Designing a minibinder against the ascorbate-specific PTS system EIIA component

The starting design is a helical binder of 90 residues, lying against the ascorbate-specific PTS system EIIA component from Bacillota. Its third helix forms the middle of the interface, flanked by the second and fourth.

Target sequence: MSDLIKKELIRIEDHANDWKDAIRIAAKSLLDNGYINEQYVEDMIKSVEDAGPYIVLAPNIAVPHARPNGNVDKMAISLTKLNEAVNFRNEEEDEDNWVRILFCLAAVDSSSHIVALQQLAVLLDSDEITDELINAKTEDEMLDIINKKLEEGNDD

Starting binder: MTEEELIQDFIELMEDYAKNLEEVNREARKAKRNIKKNLKIAKKADVEEAKDVIENIATIVVFFAYRQKVVDEKVLKRMEEIMKELEEKD

The predicted pose of the binder on its target:
Amino acid sequence: MSDLIKKELIRIEDHANDWKDAIRIAAKSLLDNGYINEQYVEDMIKSVEDAGPYIVLAPNIAVPHARPNGNVDKMAISLTKLNEAVNFRNEEEDEDNWVRILFCLAAVDSSSHIVALQQLAVLLDSDEITDELINAKTEDEMLDIINKKLEEGNDD
Amino acid sequence: MTEEELIQDFIELMEDYAKNLEEVNREARKAKRNIKKNLKIAKKADVEEAKDVIENIATIVVFFAYRQKVVDEKVLKRMEEIMKELEEKD
Repeated sequence: MSDLIKKELIRIEDHANDWKDAIRIAAKSLLDNGYINEQYVEDMIKSVEDAGPYIVLAPNIAVPHARPNGNVDKMAISLTKLNEAVNFRNEEEDEDNWVRILFCLAAVDSSSHIVALQQLAVLLDSDEITDELINAKTEDEMLDIINKKLEEGNDD
Repeated sequence: MTEEELIQDFIELMEDYAKNLEEVNREARKAKRNIKKNLKIAKKADVEEAKDVIENIATIVVFFAYRQKVVDEKVLKRMEEIMKELEEKD
């Protein structure tokens, strides 16, 4: 819990070519560190293709994920900030969904998936923390923002 | 603080509250729409497709409930039980 997001899984990138590229970018740290395989990345993209951009769960925030199906080696969350927003456009609803922050979630089962989502939702309970993350200039600053918010929630 | 400062603080607080209420309403409409789309898919899907869509719905429900502090513990508990049982039958 104090290690919700590891520093090596935090990345700042300039832009994504489209929403599929944004998911691949968000998954890169998880792939590089052995948390997921390539099939998991394709499963995340297929989920959005089939069901629409339901993963845009708050303004500027997407949470890419899929059922693990043996494609997740261990639990992890990556955090990616895009310096230029990407559009997870909902064509069916004619609606733009601009995203600057991606939390890519790799969970080994549905219980751990739900717990991680609960933790992310509590962490992201206001637009203020989203704005802080967007304005951060380094991965260390982003980690400090996350850890400071988590400490406020855990303070007795 | 002067009475004028307190009144101004109250005004700004309520303006921010009203803006937040609008955002809550917008997020609720999107969550409802996404749940409905996924339910429509689940009703037509085979078992494996339905399991994917059930996880999509759980994601929307859990994130919205905890972000907006509108947790229905009975619904969340039953949802978790169903998902766990489906995993055990695989």

The binder's Val62 and Phe63 meet a largely hydrophobic stretch of the target, from Ile114 to Leu124, with charged pairs around the edges. Both chains have an Arg67, so watch whose it is. All structures and outcomes here are computed, plausible but unverified by experiment. Each trial alters the working design, the best binder so far.

What happens with Arg67Ser and Glu87Arg? The modelled interface deteriorates, and neither is kept. The binder's Arg67, on helix 3, bonded to the target's Leu124 backbone and paired with Asp127, both beyond serine's reach. On helix 4, Arg87 loses glutamate's hydrogen bonds to the target's Ser110. Either loss could be responsible.

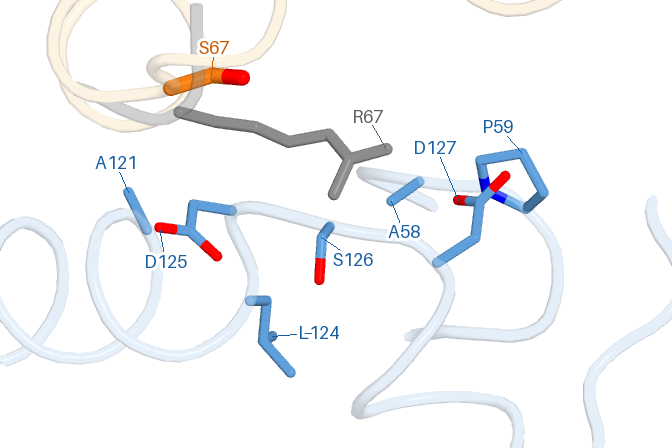
Arg67Ser near the target's Leu124 and Asp127, with the old side chain gray, the new one orange and target residues blue. In every panel, a dashed line is a polar contact in that particular model; the text follows the consensus of the predictions, so the two can differ.

How do Ile41Thr and Tyr66Lys fare? Predicted binding is essentially unchanged, so the working design stands. Thr41, on helix 2, gives up contact with the target's Ala51. Lys66, on helix 3, lies along the target's Gln118 and Val122 as tyrosine did and adds Ala121, so its long carbon chain may substitute for the ring.

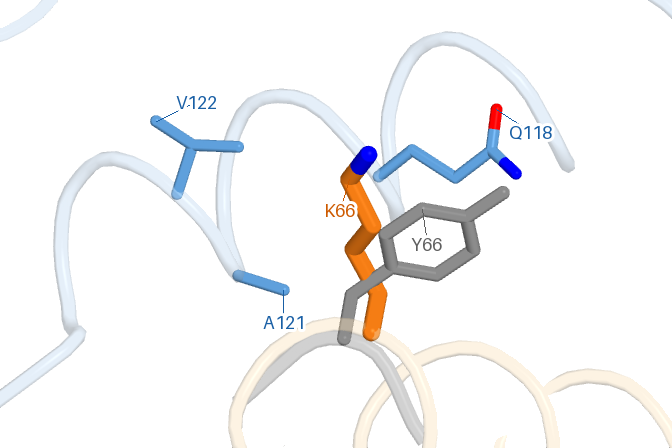
Tyr66Lys with the target's Gln118, Ala121 and Val122.

What about Glu48Lys with Met83His? The pair outperforms the working design in silico and is adopted. Yet Lys48, on helix 3, forfeits a salt bridge to the target's Arg67, and His83, on helix 4, leaves its Ser110. The binder's Asp52 now rests against that arginine, but the contacts hardly explain the gain.

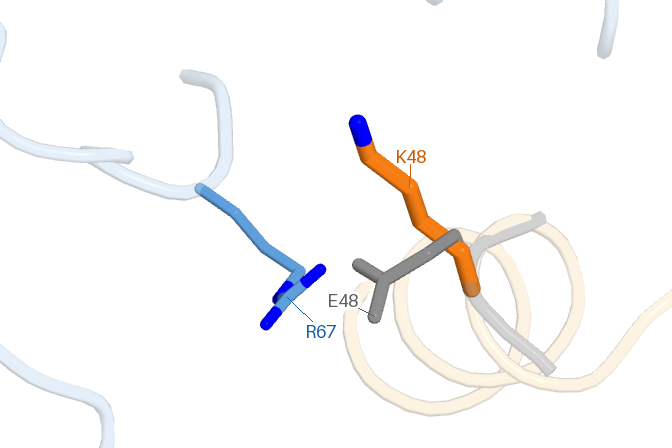
Glu48Lys beside the target's Arg67.

What does Arg67Tyr do? Predicted binding is sharply reduced, and arginine stays. The ring touches the target's Leu124 and Asp125, but the hydrogen bond to the Leu124 backbone is gone. This acidic edge probably suits a flexible, positive hydrogen-bond donor better than a neutral ring.

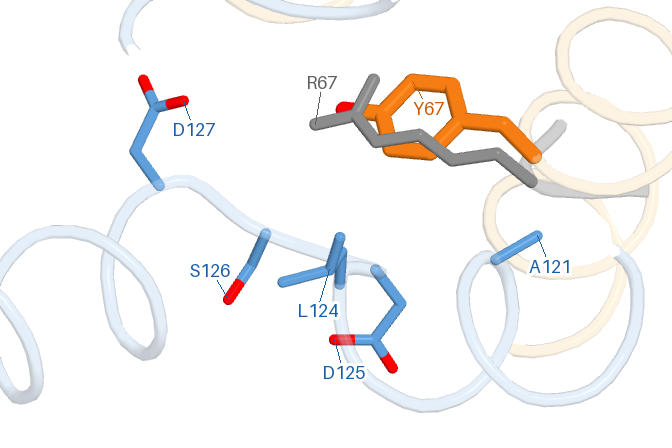
Arg67Tyr among the target's Leu124, Asp125 and Asp127.

Where do Glu55Trp and Gln68His lead? The modelled interface improves, and both are carried forward. Glu55, on helix 3, touched the target's Arg67 and His113. Tryptophan keeps those, hydrogen-bonds to His113 and spreads across Pro68, Asp109 and Ser110. Position 68 stays clear of the target, so the broad indole is the likelier cause, though it is not tested alone.

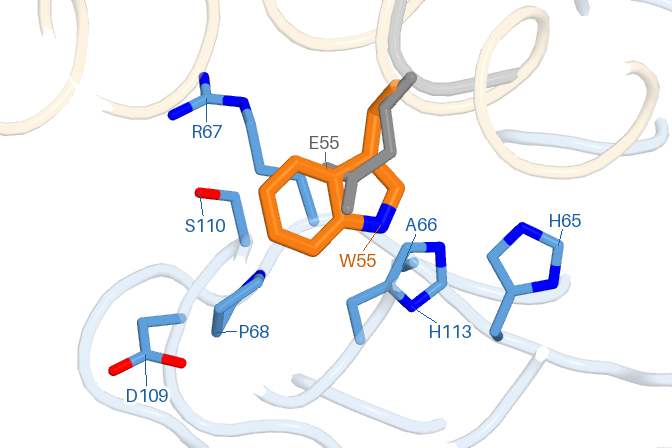
Glu55Trp against the target's Arg67, Pro68, Ser110 and His113.

What follows from Lys48Glu with Trp55Glu? Together they are computed to be strongly unfavorable and are dropped. Glu48 regains its salt bridge to the target's Arg67, while Glu55 retreats to just that arginine and His113. The restored charge pair apparently cannot make up for the lost coverage.

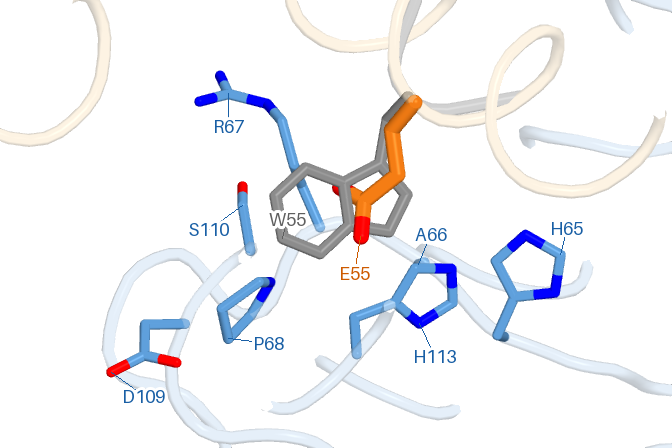
Trp55Glu with the target's Arg67, Pro68, Ser110 and His113.

How does Asn34Asp compare? Predicted binding holds about level, and asparagine remains. Both side chains, similar in shape, rest on the target's Tyr54 from helix 2. Nearby, the binder's Lys30 trades a hydrogen bond to the target's Asn97 for backbone bonds at Pro53 and Val56.

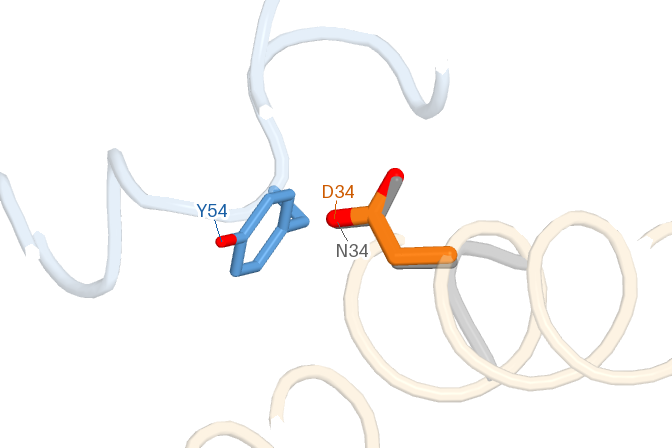
Asn34Asp next to the target's Tyr54.

What comes of Arg33Glu and Tyr66Leu? They underperform badly in silico and are discarded. Glu33, on helix 2, loses arginine's contacts with the target's Glu93 and Glu95. Leu66 still touches the target's Gln118, but cannot hydrogen-bond to it as tyrosine was doing, and no longer reaches Val122. The binder's Lys37 and Lys69 lose salt bridges too.

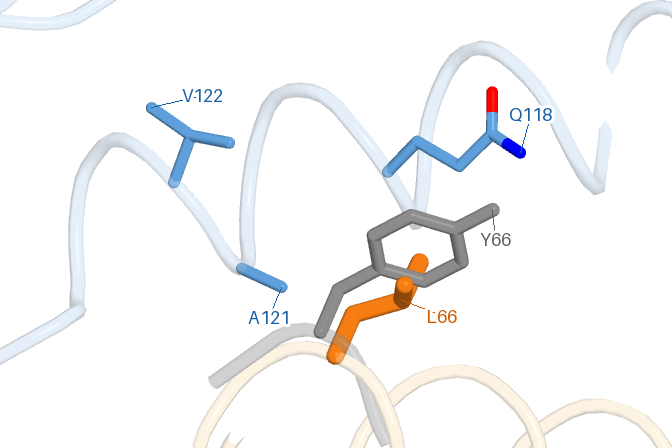
Tyr66Leu facing the target's Gln118, Ala121 and Val122.

What is the effect of His83Met? It is expected to enhance affinity and joins the working design. Histidine only grazed the target's Ser110, whereas flexible methionine settles against it. Since this undoes half of the Glu48Lys and Met83His pair, Lys48 probably supplied that earlier gain.

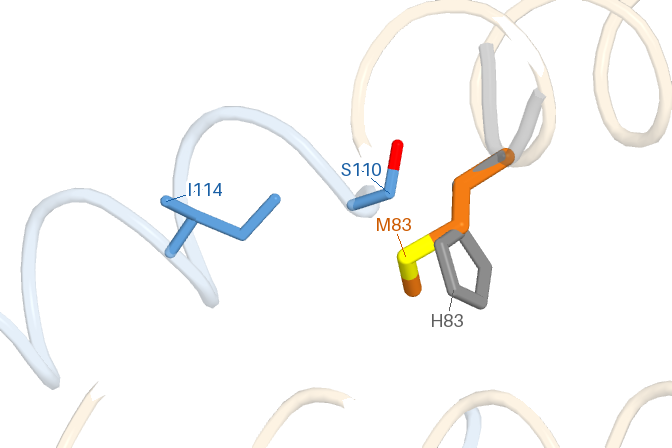
His83Met near the target's Ser110 and Ile114.

How do Arg33Glu and Thr59Ala turn out? Predicted binding hardly moves, and neither is retained. Glu33 again loses the target's Glu93 and Glu95. Ala59, on helix 3, still touches the target's Leu117 but lacks threonine's hydrogen bonds to His65 and His113. That these losses are tolerated casts suspicion on Leu66 in the earlier pairing with Glu33.

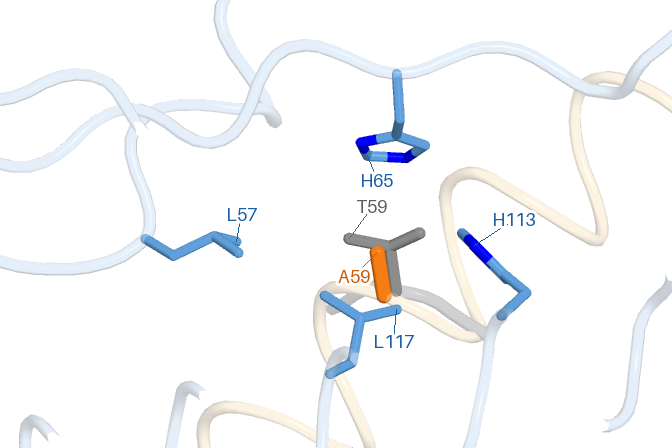
Thr59Ala with the target's His65, His113 and Leu117.

What about Trp55Tyr with Arg67Ala? The combination is expected to reduce affinity and is set aside. Tyrosine bonds to the target's Ser110 backbone but misses Ala66, Ala107 and Asp109, which tryptophan covered. Alanine touches only the target's Ala121, losing the Leu124 bond and Asp127 salt bridge. Both changes shrink the interface, and their effects cannot be separated.

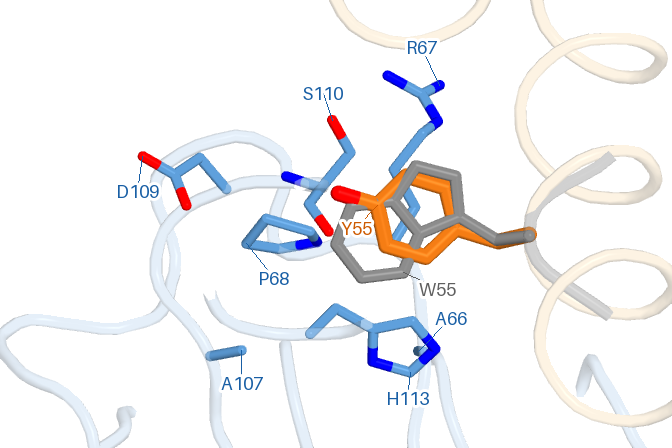
Trp55Tyr beside the target's Arg67, Pro68, Ser110 and His113.

What does Glu22Pro do? It is computed to be favorable and is kept. Neither residue engages the target from this loop before helix 2. However, the binder's Arg26 gains a salt bridge to the target's Glu95, and its Glu23 no longer crowds the target's like-charged Asp127. Proline may help indirectly by stiffening the loop.

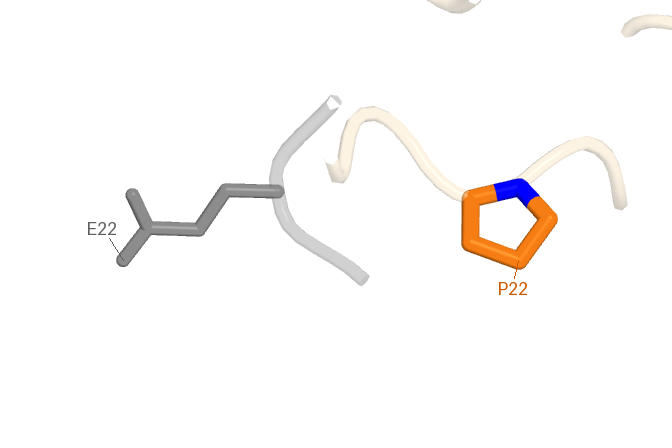
Glu22Pro, with the old binder laid onto the new pose and no target residue close enough to draw.

Where do Glu27Met and Lys69Tyr leave us? Predicted binding is much the same, so both are passed over. Met27, on helix 2, adds the target's Ala58 to an existing Pro59 contact. Tyr69, in the loop after helix 3, replaces a salt bridge to the target's Asp125 with a hydrogen bond and ring contact, perhaps an even exchange.

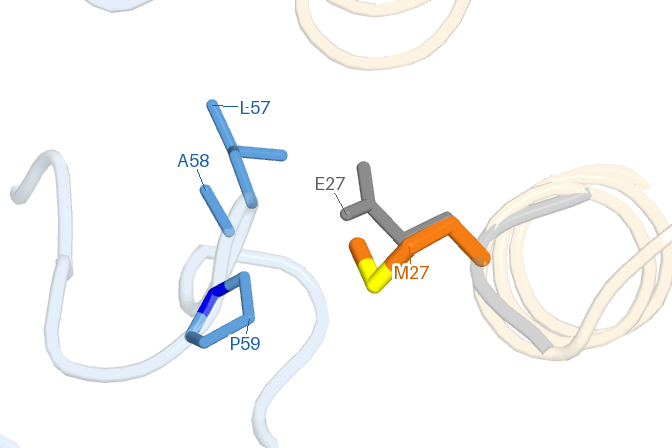
Glu27Met near the target's Ala58 and Pro59.

How does Glu87Asp fare? The modelled interface neither improves nor deteriorates appreciably, and glutamate stays. The shorter acid loses touch with the target's Asp109 but still hydrogen-bonds to the side chain and backbone of Ser110, suggesting that either carboxylate serves.

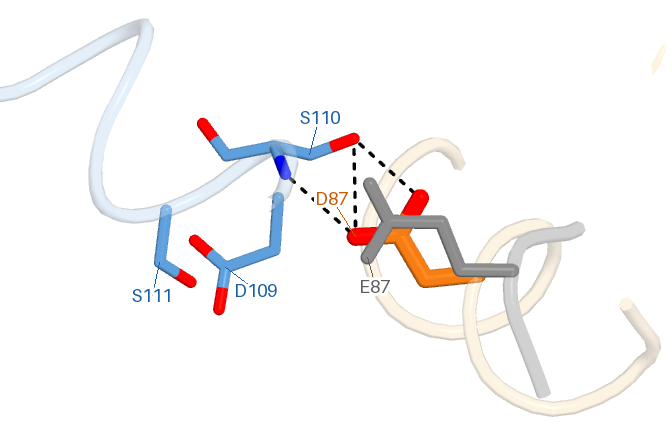
Glu87Asp with the target's Asp109 and Ser110.

What happens when Asn34Asp is tried on the present working design? Predicted binding is again about unchanged, and it is not adopted. Contact with the target's Tyr54 persists, and the binder's Lys30 switches partners as before. Position 34 seems indifferent to the added charge.

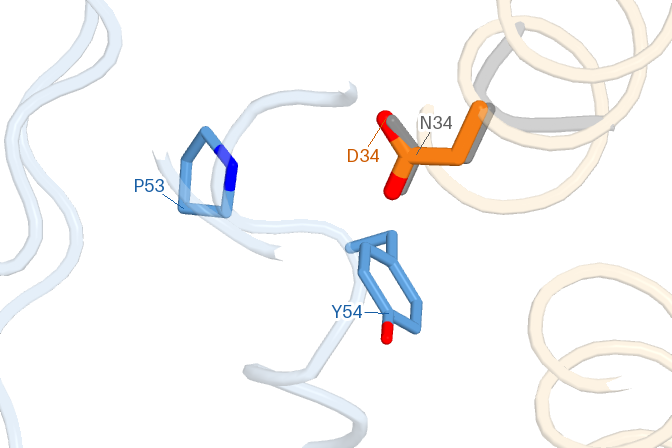
Asn34Asp beside the target's Pro53 and Tyr54.

What do Lys30Leu and Glu80Phe bring? They perform on a par with the working design in silico and are left out. Leu30, on helix 2, cannot form lysine's hydrogen bond to the target's Asn97. Phe80, on helix 4, meets the target's Ile114 just as glutamate did, so the hydrophobic ring finds no new partner.

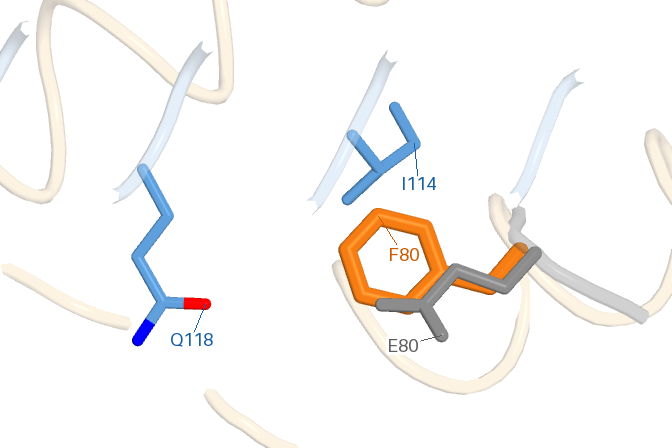
Glu80Phe near the target's Ile114 and Gln118.

How about Asn56Phe and Val62Ile, both on helix 3? Predicted binding stays roughly where it was, as the working design does. Phe56 gives up hydrogen bonds to the target's Ser47 and Tyr54 while lying against both and Ala51, possibly a balanced trade. Ile62 keeps valine's target neighbours, Ile114, Leu117 and Gln118.

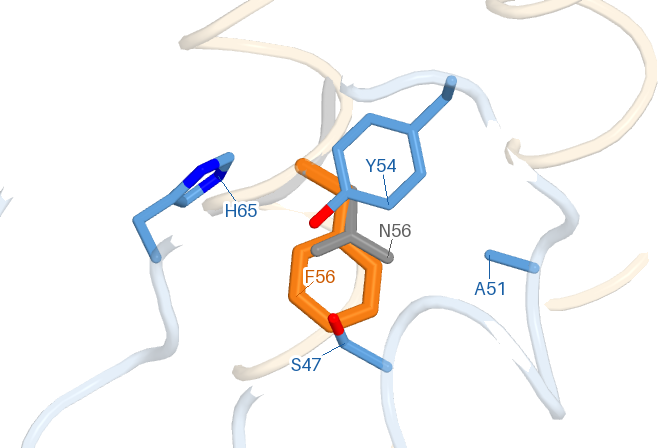
Asn56Phe among the target's Ser47, Ala51 and Tyr54.

What results from Asn38Arg with Trp55Gly? The modelled interface deteriorates, and neither is kept. On helix 2, where asparagine only brushed the target, Arg38 bonds to its Ala51 backbone and leans on Tyr54. Glycine, though, surrenders all of tryptophan's contacts and tends to loosen helices, which probably outweighs that addition.

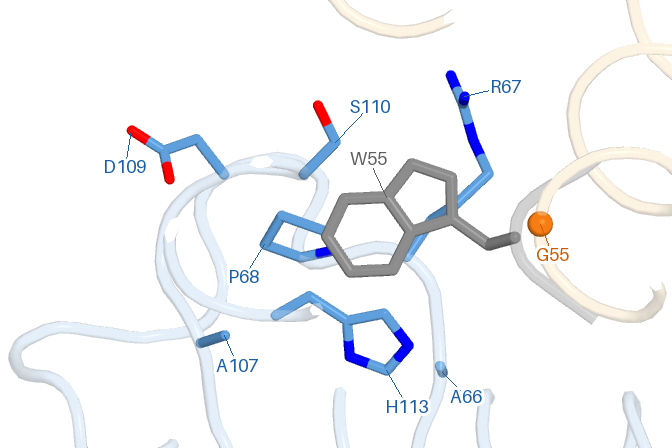
Trp55Gly with the target's Arg67, Pro68, Ser110 and His113.

The best design overall carries Glu22Pro, Glu48Lys, Glu55Trp and Gln68His, with Met83 restored. It far outperforms the start in silico, and its interface is predicted with confidence.

Final binder: MTEEELIQDFIELMEDYAKNLPEVNREARKAKRNIKKNLKIAKKADVKEAKDVIWNIATIVVFFAYRHKVVDEKVLKRMEEIMKELEEKD

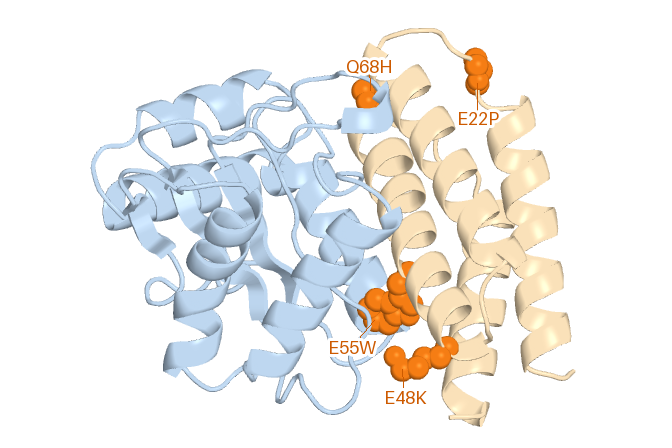
The whole final complex, target pale blue and binder pale orange, with side chains that differ from the start as orange spheres.

So what does this target want? The predictions favor a binder whose third helix carries the interface, with a broad tryptophan at 55 covering the target's Pro68, Ser110 and His113, and an arginine at 67 reaching its Leu124 backbone and Asp127. Between them, hydrophobic side chains at 62 and 63 meet the target's helix, although Phe63 was never varied. Position 66 appears to suit a long side chain with a polar tip, tyrosine or lysine.

Around this core, the predictions favor methionine at 83 and an acid at 87 by the target's Ser110, proline at 22 and, less certainly, lysine at 48. Binder positions 27, 30, 33, 34, 41, 56, 59, 69 and 80 tolerate at least one substitution, mostly tested in pairs. They argue against replacing the binder's Arg67 or shrinking Trp55, and probably against leucine at 66. Nor should an extra salt bridge or hydrogen bond be assumed to raise predicted affinity when it comes at the expense of the core.